Substitutions in an antibody Fv designed against a DUF4375 domain-containing protein

The binder covers a largely acidic surface on a DUF4375 domain-containing protein from Flavobacteriaceae. Helices in this patch present tyrosines and carboxylates, and they are bordered by a glycine-rich loop and a second loop carrying a methionine. All structures and outcomes described here are computed, so they report predicted interface quality and have not been tested by experiment.

Target sequence: MENLISKALKKEQNAIIEITKFPDGGAAGYYDLGYILTQIIYRIGENDFYKILKEIPKSERNGFEELIAVGLEYGDNDYNGEMDNKRIETEFPKLFEILNK

Starting Fv: VH: QVQLKESGPGLVAPSQSLSITCTVSGFSLTSYGVNWIRQPPGKGLEWLGMILASGITIYNSALKSRLSITKDNSKSQVFLKMNSLQTDDTARYYCARGGPTRKARNGFAYWGQGTLVTVSA VL: DIQMTQTTSSLSASLGDRVTISCRASHDVSKSLNWYQQKPDGTLKLLIYYGNNLYSGVPSRFSGSGSGTDYSLTISNLEQEDVATYFCQQSYSRTRTFGGGTKLEIK

Computed backbone of the complex, before any changes:
């Protein structure tokens, strides 16, 4: 998992796709995986993540919207110890648009 | 404080549909998701599905073709619908909420009393 | 889906005993595992969340341990009020699954 996160922070497309594929024996559960994905999006920025997502074939984009949504709802991206309870439509409107095309 | 209460039909004929309402208080459905769990008499617990605060639904894989979970945030109500009932759907049906912190939210910290549904001709 | 197995369906122990209830997952659940108590009247309570965290209001004689696929609930200094059925449940996957339960009785 650490190697995938490091590659995703360097904007490597295959690492981002692989993070969405719930790995066997991984270090993070599904909801924690959503949190990791939103951390990556906040760190590299929505615009750069959008560019990567546009180059991913539409058939490989399944599961991104749900993972981002659970990460924004259940994660702690501002490090205050509470659930973020945010929505993809307001936090990442460009990602929401492309994932719902 | 945090409370959940199920209200269901009691007795249902086979092949009919089940509708159960979970009424919540002490928290907002825009802040917490709600889970549905059932327990047949004398048997174990089976998770049926959940509706997240966002409205996303996730279902038990074996039952998803027969299940629908919806909610009305303004009425503080969550609805479970299950189609094509059989006698082995006889169970006590519970709604439950996760804990208040990130680590505890994936545990079912608050439970309703459950409502018995009997599927019989 | 992830199967959760509690091999021991029932168990008898004496007051004051230390008992251990086992739970095995079909896949690594990375401590995303919870324990519940169901009293004979049907009342359910969360005891342990995320592998080893004691939930608020739960007596300290309860503890959780384990990692990967193998988890345990330990009750030290067993009391009469601990007569109940105990369930493990994983929250690692997208879906949730429970173990079959272990019924604890005092002999």

Numbering is sequential along each chain and follows no antibody scheme. Binder residues are marked VH or VL, and residues without a chain label belong to the target. In the starting model, CDR-H2 lies against Glu66, Val70, Glu73 and Tyr74, CDR-H3 covers Tyr74 and Met83, and CDR-L3 meets the stretch from Gly26 to Tyr31. Each candidate is made from, and compared with, the best design so far, called the parent sequence.

The first candidate, VH P100R + VH N106L in CDR-H3, scores above the starting design. VH Asn106 only grazes Tyr31, whereas leucine packs against both Tyr31 and Tyr74, a natural pairing of an aliphatic side chain with aromatic rings. VH Arg100, like the proline before it, makes only marginal contact near Met83. The new packing is a plausible source of the gain, although this candidate does not separate the two substitutions. Both are carried forward.

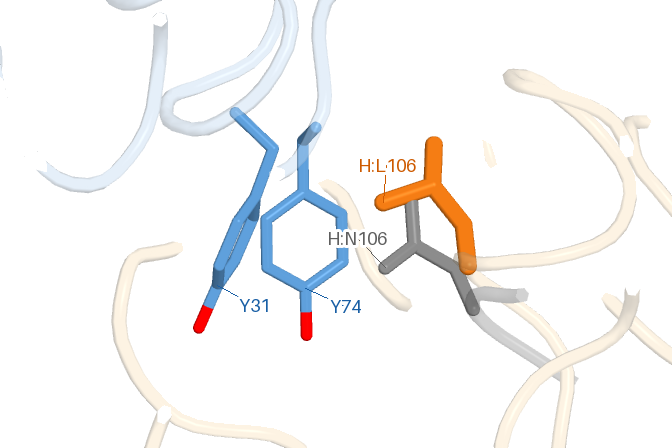
VH N106L beside Tyr31 and Tyr74, with the old side chain in gray, the new one in orange and target residues in blue. Only one of the repeated predictions is pictured each time, with dashes for its possible hydrogen bonds; the description keeps to bonds found in a majority of the models.

VH L52R + VL S93F scores far below the parent sequence. In CDR-H2, VH Leu52 rests on Val70, Glu73 and Tyr74, while VL Ser93 in CDR-L3 brushes Tyr30 and Tyr31. The variant cannot be placed reliably on the target, so its contacts are unknown. Either larger side chain could crowd the interface, and neither is kept.

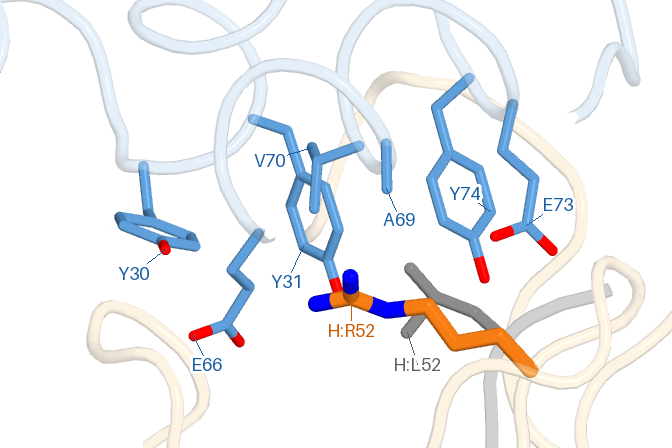
VH L52R with target Tyr30, Tyr31, Glu66, Ala69, Val70, Glu73 and Tyr74.

The single CDR-H3 substitution VH R105L is predicted to be harmful. Arginine and leucine both lie against Tyr74 and Met83, so the contacts do not explain the difference. A positive charge may simply suit this acidic surface, and the arginine stays.

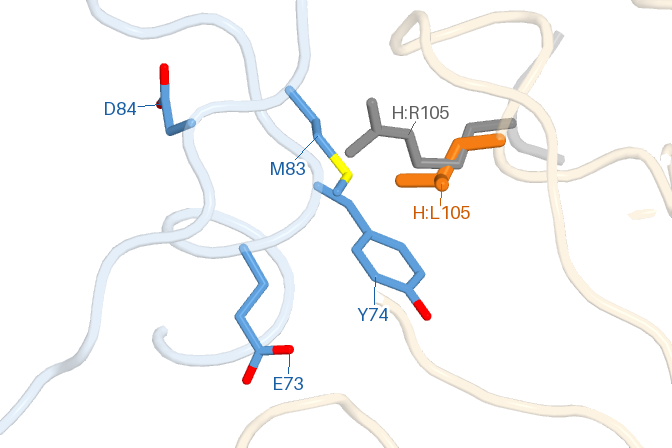
VH R105L with target Glu73, Tyr74, Met83 and Asp84.

Combining VH L106M + VL R94S gives a candidate that scores far below the parent sequence. VH Leu106 ordinarily contacts Tyr31 and Tyr74. VL Arg94, in CDR-L3, packs against Tyr30, makes a backbone hydrogen bond to Tyr31 and forms a salt bridge with Glu66. No dependable model of the variant complex emerges. Serine cannot supply the salt bridge, but the methionine may also contribute to the loss, and both are discarded.

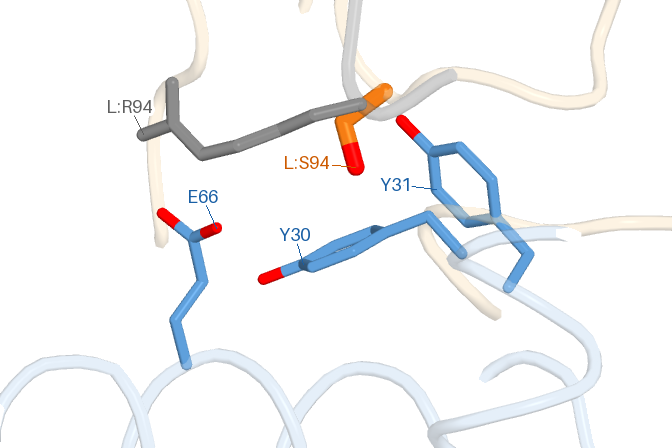
VL R94S laid onto the earlier design's pose, near target Tyr30, Tyr31 and Glu66.

In CDR-H1, VH S31D + VH Y32V is predicted to be helpful. Aspartate preserves the serine's hydrogen bond to Asn85, while valine gives up the tyrosine's packing on Met83 and scarcely reaches Glu73. Elsewhere, VH Arg102 gains contact with Met83 and a hydrogen bond to the Tyr74 backbone, and VL Asp1 comes close to the like-charged Asp24. Removing the ring may let CDR-H3 settle against Met83, though neither substitution can be credited alone. Both enter the parent sequence.

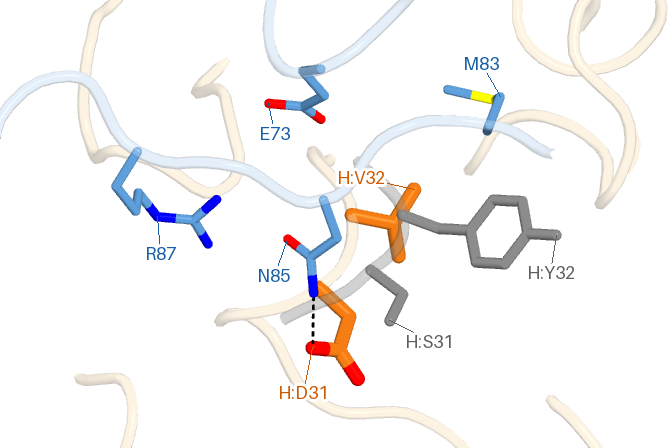
VH S31D + VH Y32V with target Glu73, Met83, Asn85 and Arg87.

VH R102I, in CDR-H3, scores above the parent sequence. The arginine forms a salt bridge with Asp32, bonds to the Tyr74 backbone and lies against Tyr35, Tyr74, Gly75 and Met83. Isoleucine instead nestles among loop residues Asp76, Gly81, Glu82 and Met83, and its backbone hydrogen-bonds to that of Gly81. VH Arg100 gains a similar bond with Met83, VH Arg105 takes over the Asp32 salt bridge, and VH Met50 reaches Tyr31, although VH Ile56 leaves Glu66. The shorter side chain appears to let the two loops pair without sacrificing the charge interaction, and it is retained.

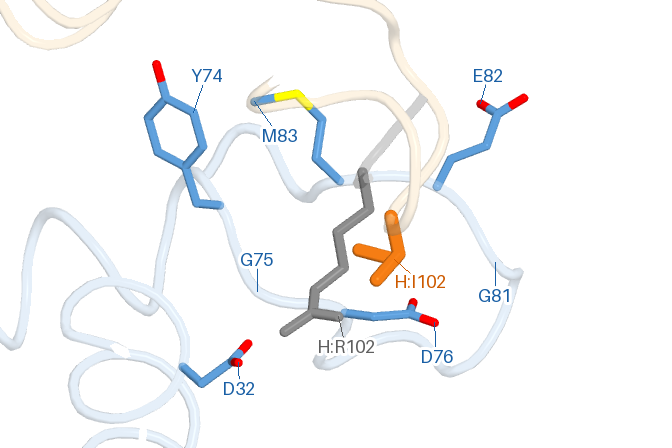
VH R102I with target Asp32, Tyr74, Gly75, Asp76, Gly81, Glu82 and Met83.

VH I102R + VH L106N, which restores two starting residues, is predicted to be very harmful. The arginine returns to Asp32 and Tyr35, the backbone bonds to Gly81 and Met83 disappear, and VH Arg105 loses its salt bridge. The asparagine contacts Tyr74 but lacks the leucine's packing on Tyr31. Because this drop exceeds the gain from VH R102I alone, VH Leu106 probably contributes in its own right. The parent sequence stands.

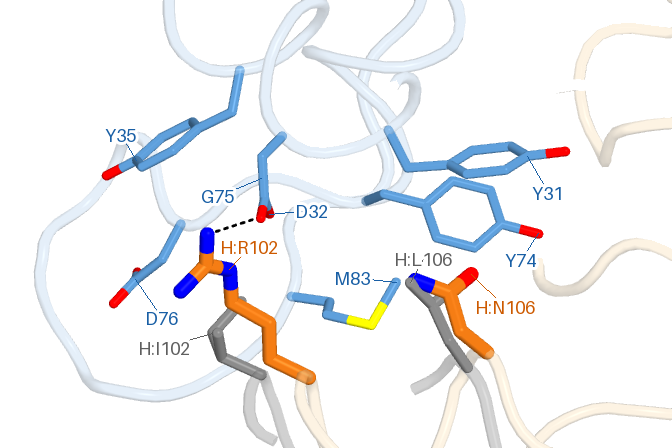
VH I102R + VH L106N with target Tyr31, Asp32, Tyr35, Tyr74 and Met83.

With VH S54K in CDR-H2, the candidate scores far below the parent sequence. Lysine still lies against Arg87, but the backbone hydrogen bond to Glu73 is gone, as is the packing of VH Ile56 on Ala69 and of VL Tyr92 on Gly25. A long cationic side chain beside Arg87 may displace the loop, despite the target's overall acidity. Serine is kept.

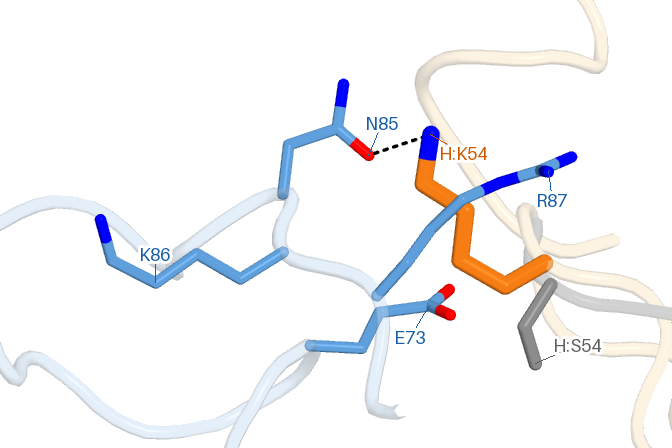
VH S54K with target Glu73, Asn85, Lys86 and Arg87.

The pair VH D31N + VL R94S is predicted to be strongly harmful. VH Asn31 maintains the hydrogen bond to Asn85, and VL Ser94 keeps both the Tyr30 packing and the backbone bond to Tyr31. The evident loss is the salt bridge to Glu66, which is the likelier cause, although neutralizing VH Asp31 could also matter. Neither substitution is adopted.

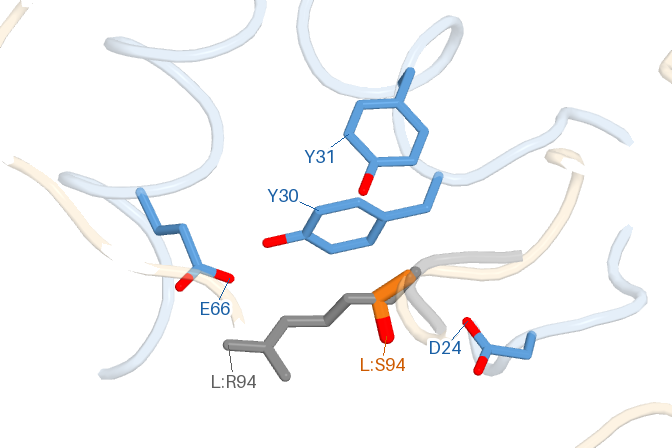
VL R94S with target Asp24, Tyr30, Tyr31 and Glu66.

In CDR-H2, VH M50Y + VH I56V scores far below the parent sequence. Tyrosine retains the methionine's contacts with Tyr31 and Tyr74 and adds a hydrogen bond to Tyr74, while valine only skims Ala69, where isoleucine packs. VH Ile58 leaves Tyr31, and CDR-H3 loses its backbone bonds to Gly81 and Met83. The added hydrogen bond apparently cannot offset this wider loosening, and the pair is dropped.

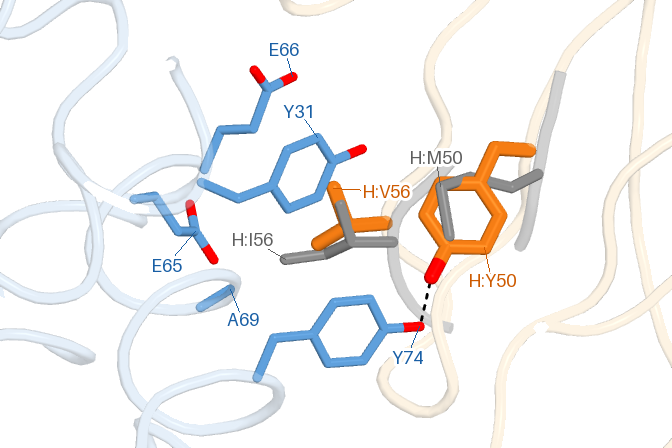
VH M50Y + VH I56V with target Tyr31, Glu65, Glu66, Ala69 and Tyr74.

The CDR-H1 candidate VH D31L + VH V32A scores below the parent sequence. Leucine lies against Asn85, but its nonpolar side chain cannot reproduce the aspartate's hydrogen bond. Neither valine nor alanine at VH position 32 touches the target consistently, and VH Met50 loses contact with Tyr31. The missing polar interaction is a reasonable explanation, though an indirect effect of the alanine is possible. Both are set aside.

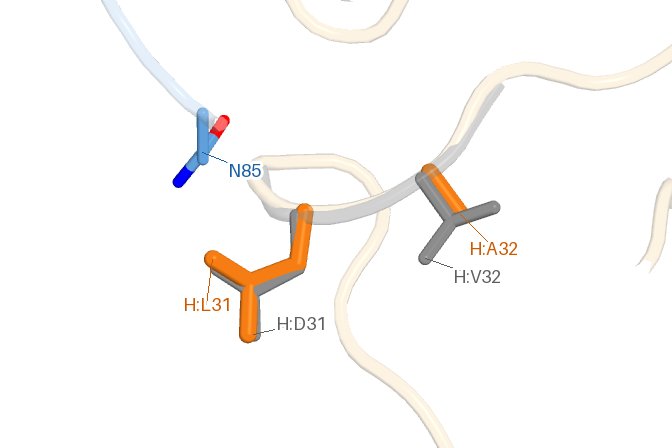
VH D31L + VH V32A with target Asn85.

On its own, VL R94L is predicted to be very harmful. Leucine preserves the Tyr30 packing and the backbone bond to Tyr31, but cannot pair with Glu66. CDR-H2 contacts also change: VH Ile56 gains Glu65 and Glu66, while VH Met50 and VH Ile58 lose Tyr31 and VH Leu52 loses Val70. Together with the two candidates carrying serine here, this suggests that the charge of VL Arg94 helps hold the interface in place. The arginine remains.

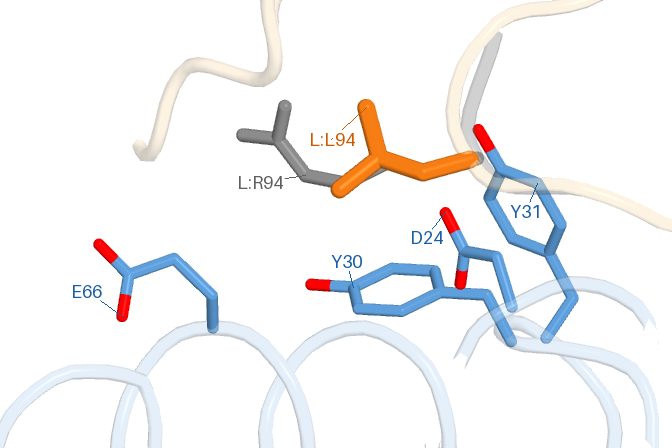
VL R94L with target Asp24, Tyr30, Tyr31 and Glu66.

VH G33R + VH G99F, in CDR-H1 and CDR-H3, scores far below the parent sequence. The glycines make only glancing contact with Tyr74 and Met83, respectively, and the variant has no trustworthy predicted orientation on the target. These sites may lack room for large side chains or depend on the backbone freedom of glycine. Both glycines stay.

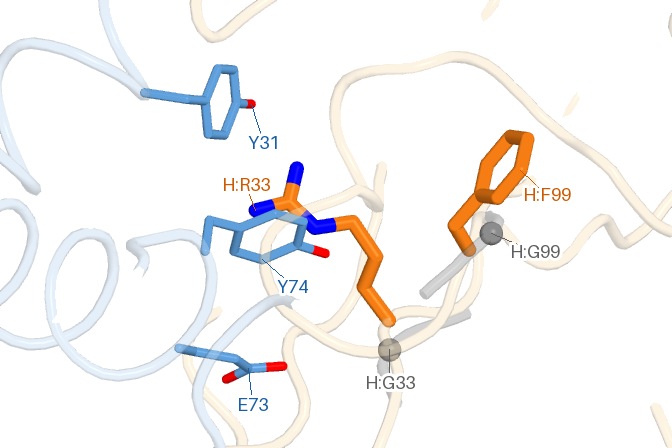
VH G33R + VH G99F laid onto the earlier design's pose, near target Tyr31, Glu73 and Tyr74.

The adjacent CDR-H2 substitutions VH I56Y + VH T57H are predicted to be helpful. Where isoleucine packs only against Ala69, tyrosine spans Glu65, Ala69 and Ile88 and hydrogen-bonds to Glu65. Histidine, like threonine, stays at the fringe of Glu66. The contacts point to the tyrosine, whose ring and hydroxyl suit this mixed nonpolar and acidic patch, but it is not tested alone. Both are carried forward.

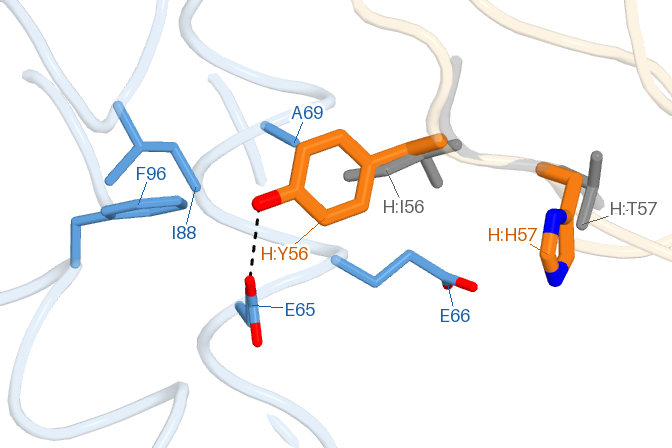
VH I56Y + VH T57H with target Glu65, Glu66, Ala69, Ile88 and Phe96.

VH R100Y + VL Y92I scores far below the parent sequence. VH position 100 keeps its backbone bond to Met83 with either side chain. In CDR-L3, VL Tyr92 lies along the glycine-rich loop and hydrogen-bonds to the backbones of Gly26 and Ala28. Isoleucine retains contact with Gly25, Gly29 and Tyr30, but loses those two bonds and the packing on Asp24 and Ala28. VL Asp28 and VL Ser30 form new bonds to Gly26, while the bonds from VH Asp31 to Asn85 and from VL Asp1 to Asp24 are lost. Poorer coverage of the loop probably contributes, although the VH substitution may share responsibility. Neither is kept.

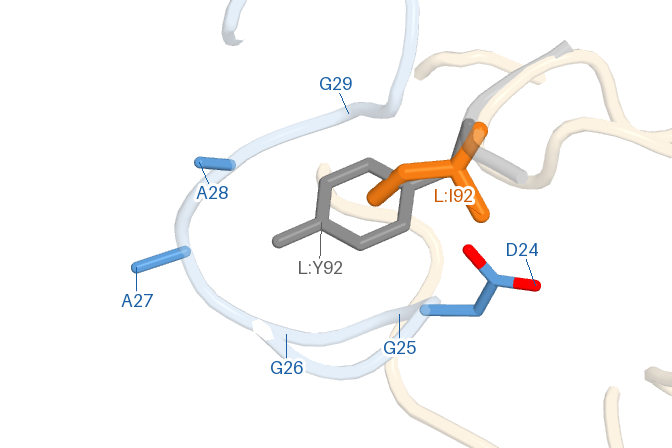
VL Y92I with the target loop from Asp24 to Gly29.

The best design overall carries VH S31D + Y32V + I56Y + T57H + P100R + R102I + N106L, with VL unchanged. It scores far above the starting design, and its interface is predicted with confidence.

Final Fv: VH: QVQLKESGPGLVAPSQSLSITCTVSGFSLTDVGVNWIRQPPGKGLEWLGMILASGYHIYNSALKSRLSITKDNSKSQVFLKMNSLQTDDTARYYCARGGRTIKARLGFAYWGQGTLVTVSA VL: DIQMTQTTSSLSASLGDRVTISCRASHDVSKSLNWYQQKPDGTLKLLIYYGNNLYSGVPSRFSGSGSGTDYSLTISNLEQEDVATYFCQQSYSRTRTFGGGTKLEIK

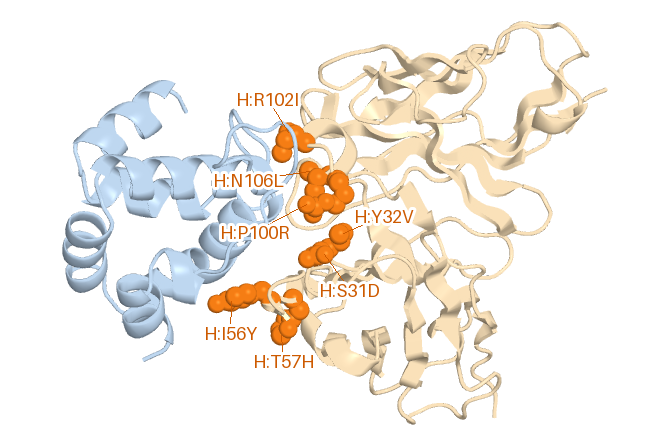
The final complex, with the target in pale blue, the binder in pale orange and side chains that differ from the start as orange spheres.

On this target, the predictions favor positive charges placed against particular carboxylates, most clearly VL Arg94 at Glu66 and probably VH Arg105 near Asp32. They favor aliphatic packing around Tyr31 and Tyr74, supplied by VH Met50, VH Leu52 and VH Leu106, and isoleucine at VH position 102, where CDR-H3 pairs with the backbones of Gly81 and Met83. Tyrosine appears to suit VH position 56 and VL position 92, where it both packs and forms hydrogen bonds. Short polar residues fit VH position 31 beside Asn85 and VH position 54 beside Glu73.

The predictions disfavor removing the charge at VL position 94 or VH position 105, placing lysine beside Arg87, and returning arginine to VH position 102. On the less direct evidence of paired substitutions, they also argue against added bulk at VH positions 33, 50, 52 and 99 and at VL position 93.